The starting design was a nanobody that sat against a helical face of its target, the gamma subunit of a bacterial pyruvate ferredoxin oxidoreductase. The structures and binding effects described here were computed, and would need confirming by experiment.

Target sequence: MLKEIRWHGRGGQGSFTGAKLLGTAASLHDDRFAQAFPSFGPERRGAPVLGFNRISDRPITDRSEIGLCDFIIFLDDTLWSDRYFGDLKKDALILINTADKNLSDARIRTIDATGLALEILGLPIANTAMLGALAALSRETVSYNALVEALKSSLKTSVLEKNLILLEKAYERF

Starting nanobody: QVQLQESGGGLVQPGGSLRLSCAASGTIVDRLYMGWYRQAPGKERELVASIFILGTTIYAESVEGRFTISRDNVKNTLYLQMNSLKPEDTAMYYCRDVLKDSWGQGTQVTVSS

This is the structural model for those sequences.
């Protein structure tokens, strides 16, 4: 099993933070091998920022760029377009943070992660919710409990409670 | 609207145990994000423990290993089992529906020799 994942976001939206947390959860709590790495465009506000994961049940020796993906995750729906269907492996999914319910395609899954994060955290930081959605869509990529344990180890108790609520609500949407 | 009523507080010696209960009405506790919080005199309210709909639990570092949060759907009640109590655990204890910000009236726990 090998899952290759690409995260799309703008600066400050947490593409690499999401990728790092996913890698931590998979490697430390799901007995997986994981890579997490960024790619940055020119440094300017609002510019696209990419995060990447490889997750496997075997040691990962591939250090090349990720081209075709099992999941493509959009933290910002302004970055989405139908050209990204060309970057999908067979049976791959695109997961989009959007309130737009009119994105109807068998390869697309949507969640209003920003709206949910604003409601629960008071901040538009969607990466925790997108991880919950990913775990619901693909158990072999990462388990829900691994994400819980990664959050417990990463966050102070004062912010952990609401982040776990956000993770749980996103997971239950799928 | 959820209504919450705590009970089970009291005076106990250091090293003793108490079990707090929070009876809920208006909805079932399995559908709520529930927590126990405490406030000592002159201090800010702090989280003690929380339980989530899927059964995840979290604890403040100061109580981990000594306190256990649980719930019972049949009795519609949230519990806090408190073991190895210390004077520092002396506080008013509250249960809370975290999302609706609904609080009980509190039950006093006093740990004193």
């Amino acid at each position: 099993m090998l899952k290759e994942i690409r995260w799309h976001g703008r600066g400050g939206q947490g593409s690499f933070t999401g990728a790092k947390l996913l890698g931590t959860a998979a490697s430390l709590h799901d007995d997986r091998f994981a890579q997490a790495f960024p790619s940055f465009g020119p440094e300017r506000r609002g510019a696209p920022v990419l995060g990447f994961n490889r997750i496997s049940d075997r040691p990962i020796t591939d250090r090349s760029e990720i081209g075709l993906c099992d999941f493509i995750i959009f933290l910002d729906d302004t970055l989405w377009s139908d050209r990204y269907f060309g970057d999908l492996k067979k049976d791959a999914l695109i997961l989009i943070n959007t309130a737009d319910k009119n994105l109807s395609d068998a390869r697309i899954r949507t969640i209003d992660a920003t709206g949910l994060a604003l409601e629960i955290l008071g901040l538009p930081i969607a990466n925790t919710a997108m991880l919950g959605a990913l775990a619901a869509l693909s158990r072999e990529t990462v388990s829900y409990n691994a994400l819980v344990e990664a959050l417990k180890s990463s966050l102070k108790t004062s912010v952990l409670e609401k982040n776990l609520i956000l993770l749980e609500k996103a997971y239950e949407r799928f | 609207q959820v209504q919450l009523q705590e009970s089970g507080g009291g005076l106990v010696q250091p090293g003793g145990s108490l079990r707090l209960s929070c009876a809920a009405s208006g909805t079932i506790v399995d559908r709520l994000y529930m927590g126990w919080y405490r406030q000592a005199p002159g201090k800010e309210r702090e989280l003690v423990a929380s339980i989530f709909i899927l059964g995840t639990t979290i604890y403040a570092e100061s109580v981990e290993g000594r306190f256990t949060i649980s719930r019972d759907n049949v009795k519609n009640t949230l519990y806090l089992q408190m073991n190895s109590l210390k004077p520092e655990d002396t506080a008013m204890y509250y249960c809370r529906d975290v999302l609706k910000d609904s609080w009980g009236q509190g039950t006093q726990v006093t740990v004193s020799s």

Residues are numbered sequentially along each chain, not by an antibody scheme. In the binder's CDR2, F52 lay against target E161, L164 and I165, while L54 rested among target Y144, E168, Y171 and E172. Binder Y37 and S50 hydrogen-bonded to target E161, and binder Y33 and the backbones of I53 and L54 to target E168. From CDR3, V98 and L99 covered target I165. Each mutant was made from, and compared with, the best design so far, called the template.

The mutation M34I, in CDR1, was predicted to enhance affinity. Neither methionine nor isoleucine made steady contact with the target, so the contacts did not explain the gain. The branched side chain may have acted indirectly, through the nanobody's own packing. This mutant became the template.

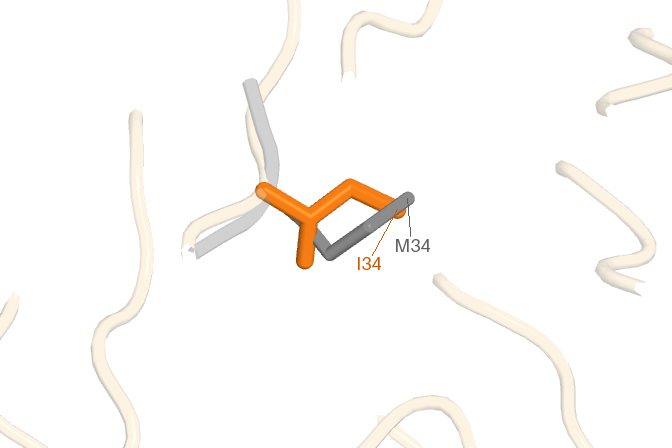
Binder mutation M34I, with no target residue near enough to draw; close-ups show old side chains in gray, new ones in orange and target residues in blue. Throughout, dashed lines are the polar contacts of just the one model drawn; the text goes by what most predictions agree on, which may be fewer bonds.

The computed outcome of G55K, in CDR2, was essentially no change. Like the glycine, the lysine found no lasting partner on the target, and the template was kept.

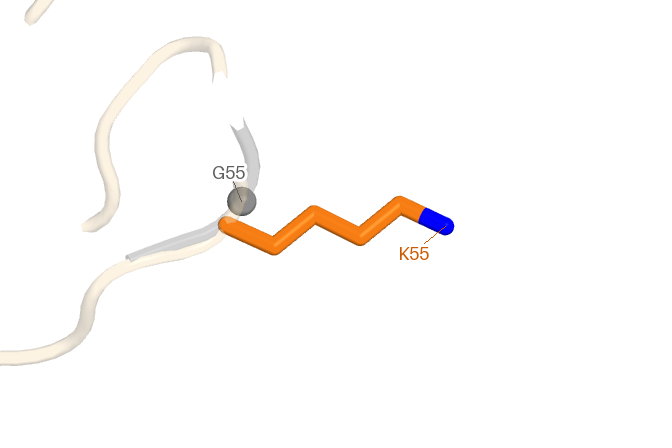
Binder mutation G55K, with no target residue close enough to show.

For I53R with I58L, both in CDR2, predicted binding was up. R53 kept the backbone hydrogen bond to target E168 and added a salt bridge to E172. L58 lay against target K152, L160 and E161, where isoleucine had touched E161 and L164. Either the charge pair or the reshaped packing could have helped, and both mutations entered the template.

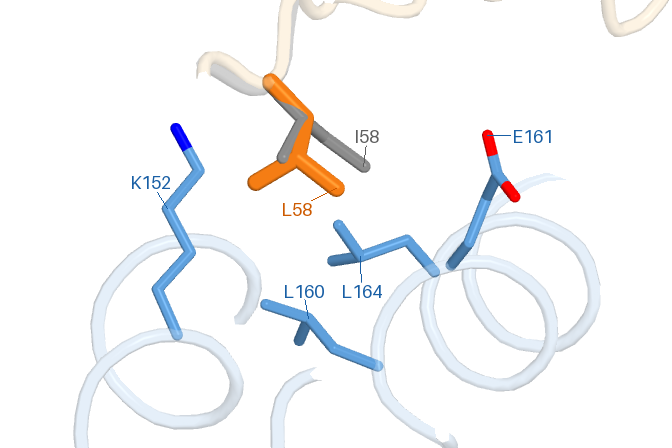
Binder mutation I58L beside target K152, L160, E161 and L164.

With V98I, in CDR3, the binder was expected to hold the target much as before. Isoleucine still covered target E161 and I165, though it no longer touched K162. An extra carbon was apparently tolerated without benefit, and valine stayed.

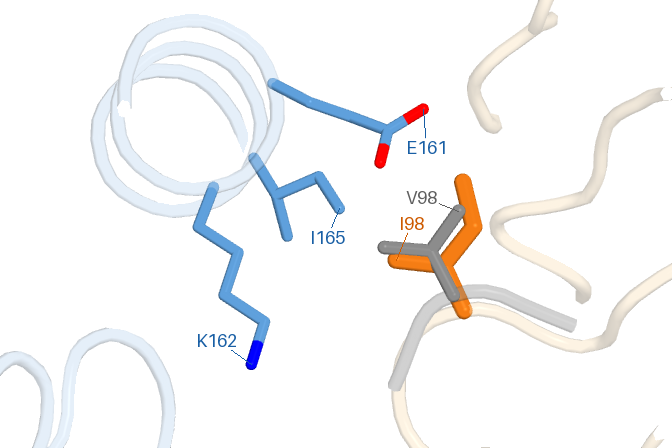
Binder mutation V98I beside target E161, K162 and I165.

In the T56I/L99V mutant, modelled engagement faded. I56 reached target Y144 as well as V148, and V99 retained leucine's contacts with target I120 and I165. Binder T57, however, lost its backbone hydrogen bond to target K152. That loss may have outweighed the added packing, but neither mutation could be singled out, and both were dropped.

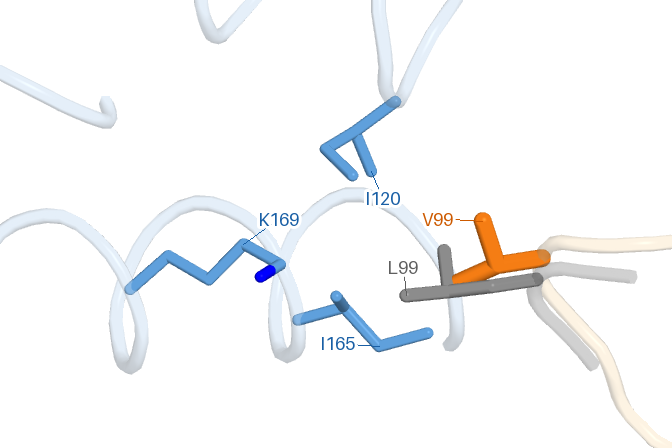
Binder mutation L99V near target I120, I165 and K169.

The T56M/T57W mutant's predicted grip was far looser than the template's. M56 still touched target V148, and W57 preserved the backbone bond to target K152, leaving the contacts no help in explaining the loss. Two larger side chains may have suited this stretch of CDR2 poorly, and the threonines remained.

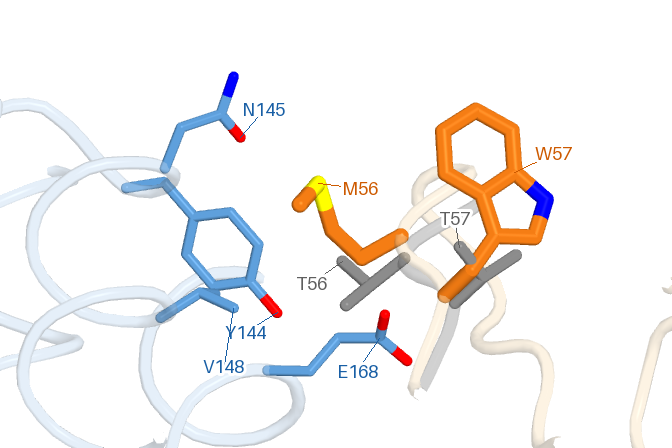
Binder mutations T56M and T57W near target Y144, N145, V148 and E168.

The pair L58T and R96K was computed to reduce affinity. Where leucine had packed against target K152, L160 and E161, the smaller, polar threonine only grazed K152 and L164. In CDR3, the shorter lysine failed to keep arginine's salt bridge to target E161. Either loss was a plausible cause, and the mutant was set aside.

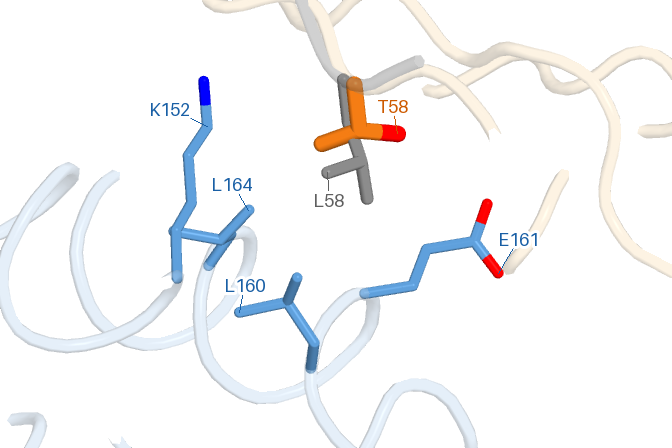
Binder mutation L58T among target K152, L160, E161 and L164.

The predicted outcome of V98N with L99H was a large loss. N98 hydrogen-bonded to target E161 and H99 to target E119, but the nonpolar packing on target I120 and I165 disappeared from both positions. The new bonds were probably poor payment for uncovering a hydrophobic patch, since polar groups must shed water to form them. The template stood.

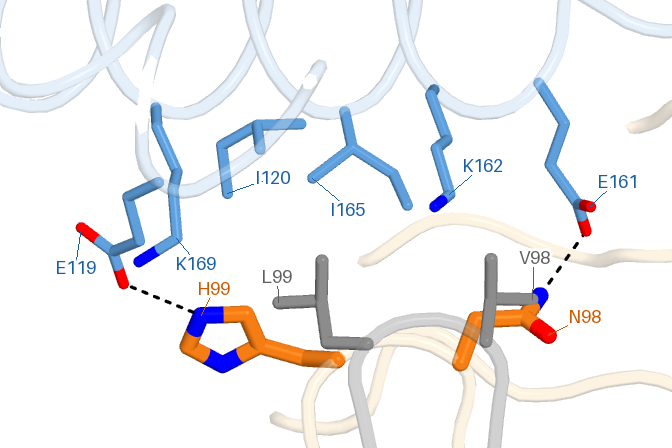
Binder mutations V98N and L99H near target E119, I120, E161, K162, I165 and K169.

For R31K, in CDR1, computed binding was flat. One positive side chain replaced another, neither engaged the target steadily, and arginine was retained.

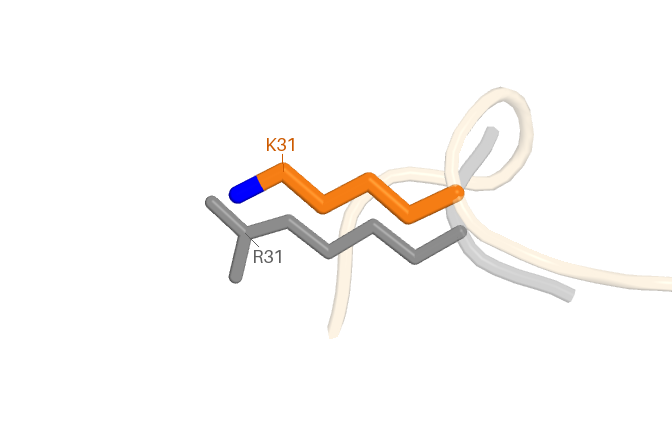
Binder mutation R31K, with no target residue within drawing range.

With S50T and L54F, the binder was predicted to bind about as avidly as before. Threonine preserved the hydroxyl that bonded to target E161 and added some packing there. Phenylalanine kept leucine's four target neighbours and its backbone bond to E168. With the chemistry conserved at both sites, the pair appeared tolerable, but it was not adopted.

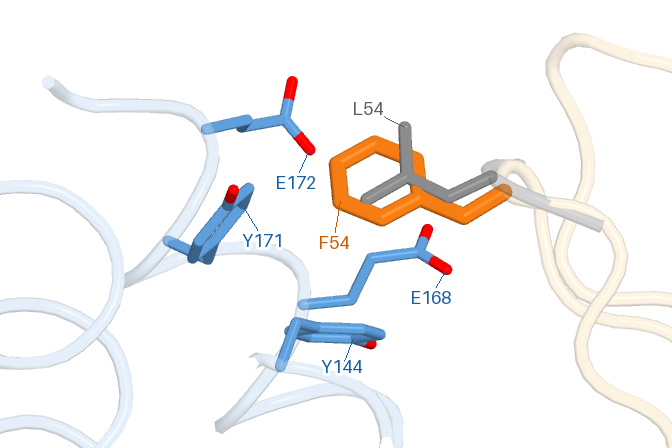
Binder mutation L54F, from the S50T/L54F mutant, among target Y144, E168, Y171 and E172.

When L54F was combined with L99N, predicted engagement weakened. Asparagine merely brushed target I120, K162 and K169, giving up leucine's packing on I120 and I165. F54 this time lacked both the E172 contact and the backbone bond to E168. Its earlier tolerance cast suspicion on the polar residue at 99, although the different partners prevented a firm assignment. Neither mutation was kept.

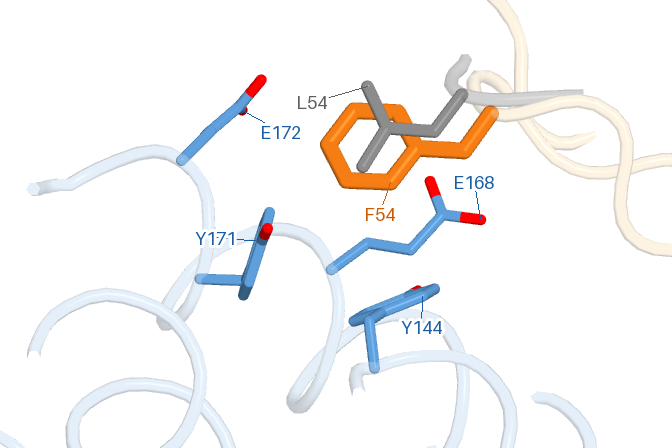
Binder mutation L54F, from the L54F/L99N mutant, among target Y144, E168, Y171 and E172.

The L54E mutant's modelled grip was much looser. Glutamate packed only against target Y144 and brought its negative charge close to target E168. The backbone bonds from binder 53 and 54 to E168 vanished, as did that from T57 to target K152. Repulsion and lost nonpolar contact probably unsettled the loop, and leucine was retained.

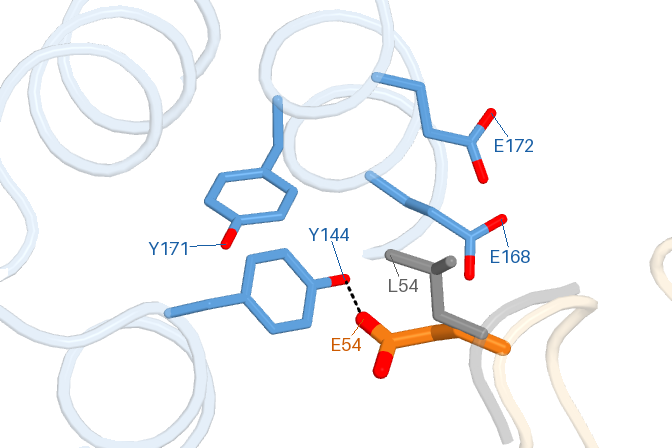
Binder mutation L54E among target Y144, E168, Y171 and E172.

Together, F52N and R53N were predicted to reduce affinity sharply. The mutant could not be placed on the target with confidence, so its contacts were unknown. It lacked both the ring that had covered target E161, L164 and I165 and the charge that had paired with E172. Their separate costs could not be resolved, and the template was unchanged.

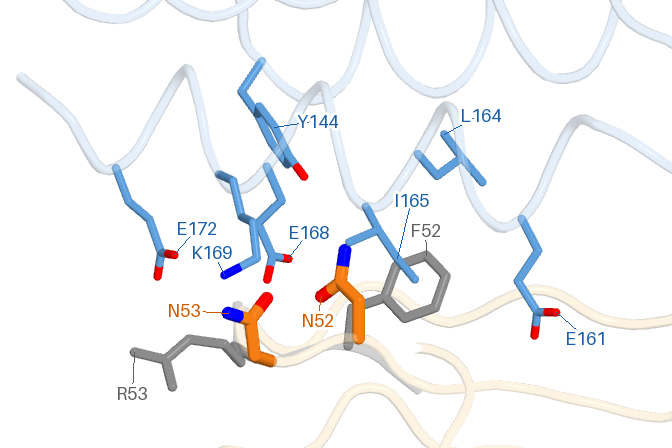
Binder mutations F52N and R53N, overlaid on the template's pose, near target E161, L164, I165, E168 and E172.

The computed outcome of S50Y was a severe loss. Tyrosine packed against target I165 instead of hydrogen-bonding to E161. Nearby, binder F52 exchanged its contact with target E161 for one with E168, and binder Y33 lost hold of E168. The ring was probably too large for a site that had accepted serine and threonine, and it was rejected.

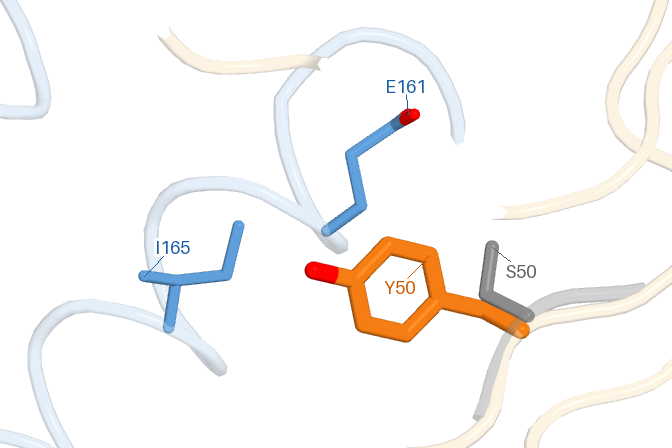
Binder mutation S50Y beside target E161 and I165.

For S50A with L54P, predicted binding was far down, and no reliable pose emerged. Alanine had no hydroxyl to offer target E161, while proline lacked both leucine's reach and a backbone NH to donate toward target E168. Either defect might have sufficed, and both mutations were discarded.

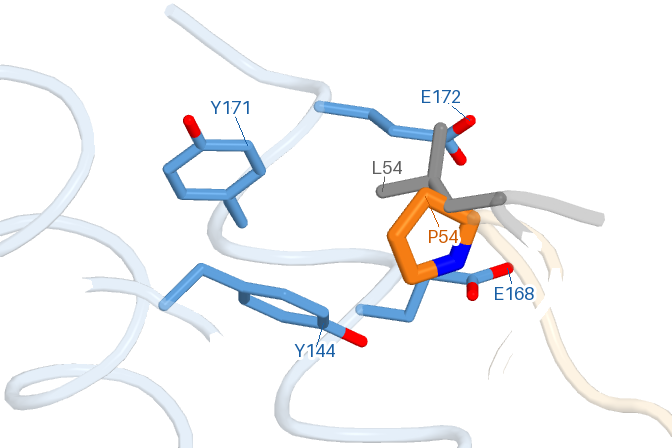
Binder mutation L54P, overlaid on the template's pose, among target Y144, E168, Y171 and E172.

With V98Y, the binder was expected to bind far less avidly. Tyrosine touched the same target residues as valine, E161, K162 and I165, but neighbouring binder L99 lost contact with target I120. That small difference hardly explained so large a fall. Since isoleucine had been tolerated, the ring's bulk or shape was a likely problem, and valine stayed.

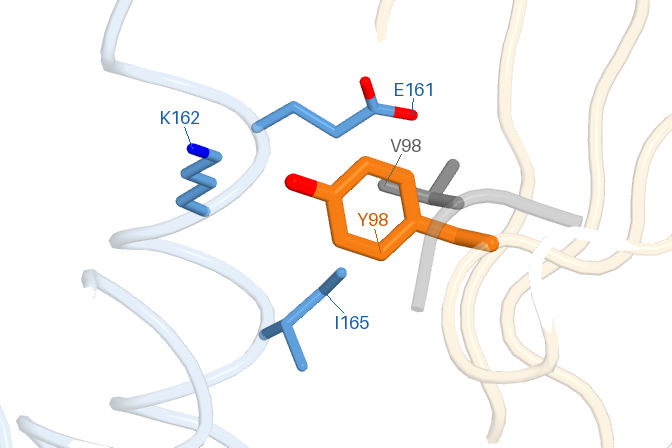
Binder mutation V98Y beside target E161, K162 and I165.

In the Y33F/R53P mutant, predicted engagement intensified. F33 kept its packing on target I165, E168 and K169 but gave up the hydrogen bond to E168. P53 packed against E168, forfeiting both the backbone bond to it and the salt bridge to E172. Proline may have stiffened CDR2 in a favorable shape, or the tyrosine hydroxyl may have cost more to bury than it returned. The pair was carried forward as the template.

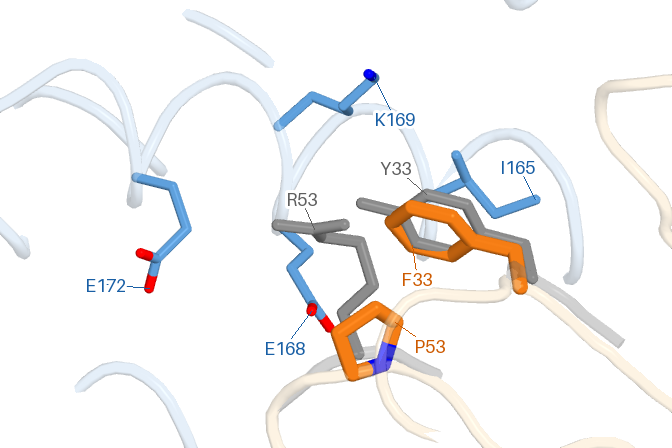
Binder mutations Y33F and R53P near target I165, E168, K169 and E172.

The P53L/L99V mutant's computed grip was far looser. L53 restored the backbone bond to target E168 while still packing against it, and V99 touched target I120 as well as I165, so the contacts did not account for the loss. Greater loop freedom or a shorter side chain at 99 could have contributed. The template was retained.

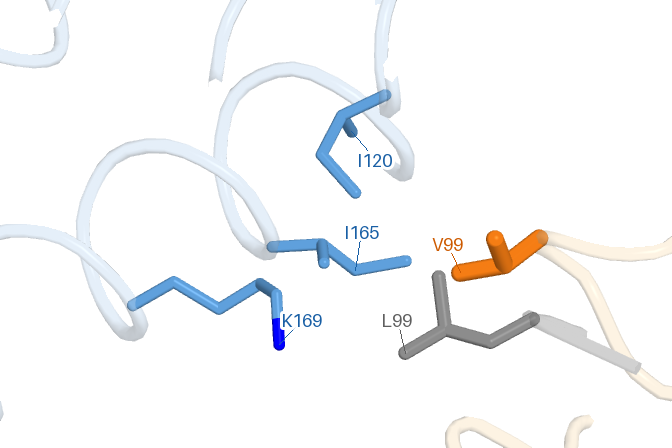
Binder mutation L99V, from the P53L/L99V mutant, near target I120, I165 and K169.

The best design overall was thus the Y33F/R53P mutant, which differed from the start by Y33F, M34I, I53P and I58L. It was predicted to bind far better than the starting nanobody, with a confidently modelled interface.

Final nanobody: QVQLQESGGGLVQPGGSLRLSCAASGTIVDRLFIGWYRQAPGKERELVASIFPLGTTLYAESVEGRFTISRDNVKNTLYLQMNSLKPEDTAMYYCRDVLKDSWGQGTQVTVSS

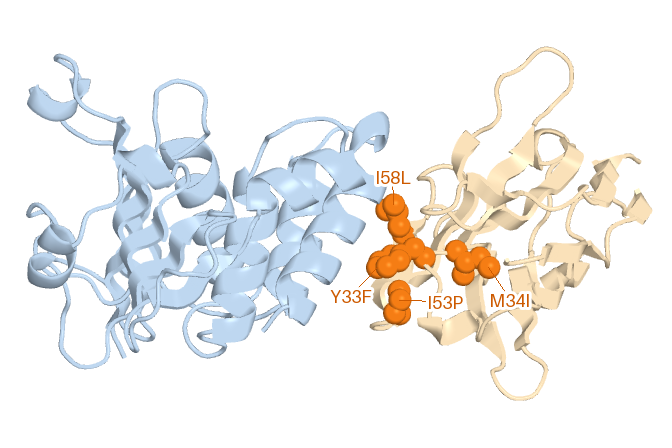
The final complex, with the target in pale blue, the binder in pale orange and the side chains changed from the start as orange spheres.

On this target, the predictions favored close nonpolar packing along the helices, anchored by a few polar bonds. The best design placed phenylalanines at binder 33 and 52 around target I165, leucine at 54 against target Y144 and Y171, and leucine at 58 against target L160 and L164. Target E161 was met by the hydroxyls of binder Y37 and S50, with position 50 apparently needing to stay small, while the backbones of binder 54 and 57 bonded to target E168 and K152. Valine or isoleucine at binder 98 and leucine at 99 suited the surface at I165. Isoleucine at 34 was favored without touching the target, and proline at 53 in company with F33.

The predictions disfavored an acid at binder 54 and tyrosine at 50 or 98. Judging from paired mutations only, they also disfavored polar residues at 52, 58, 98 and 99, larger ones at 56 and 57, proline at 54 and shortening of L99. Added hydrogen bonds were no guarantee of better predicted binding, which appeared to depend more on fit.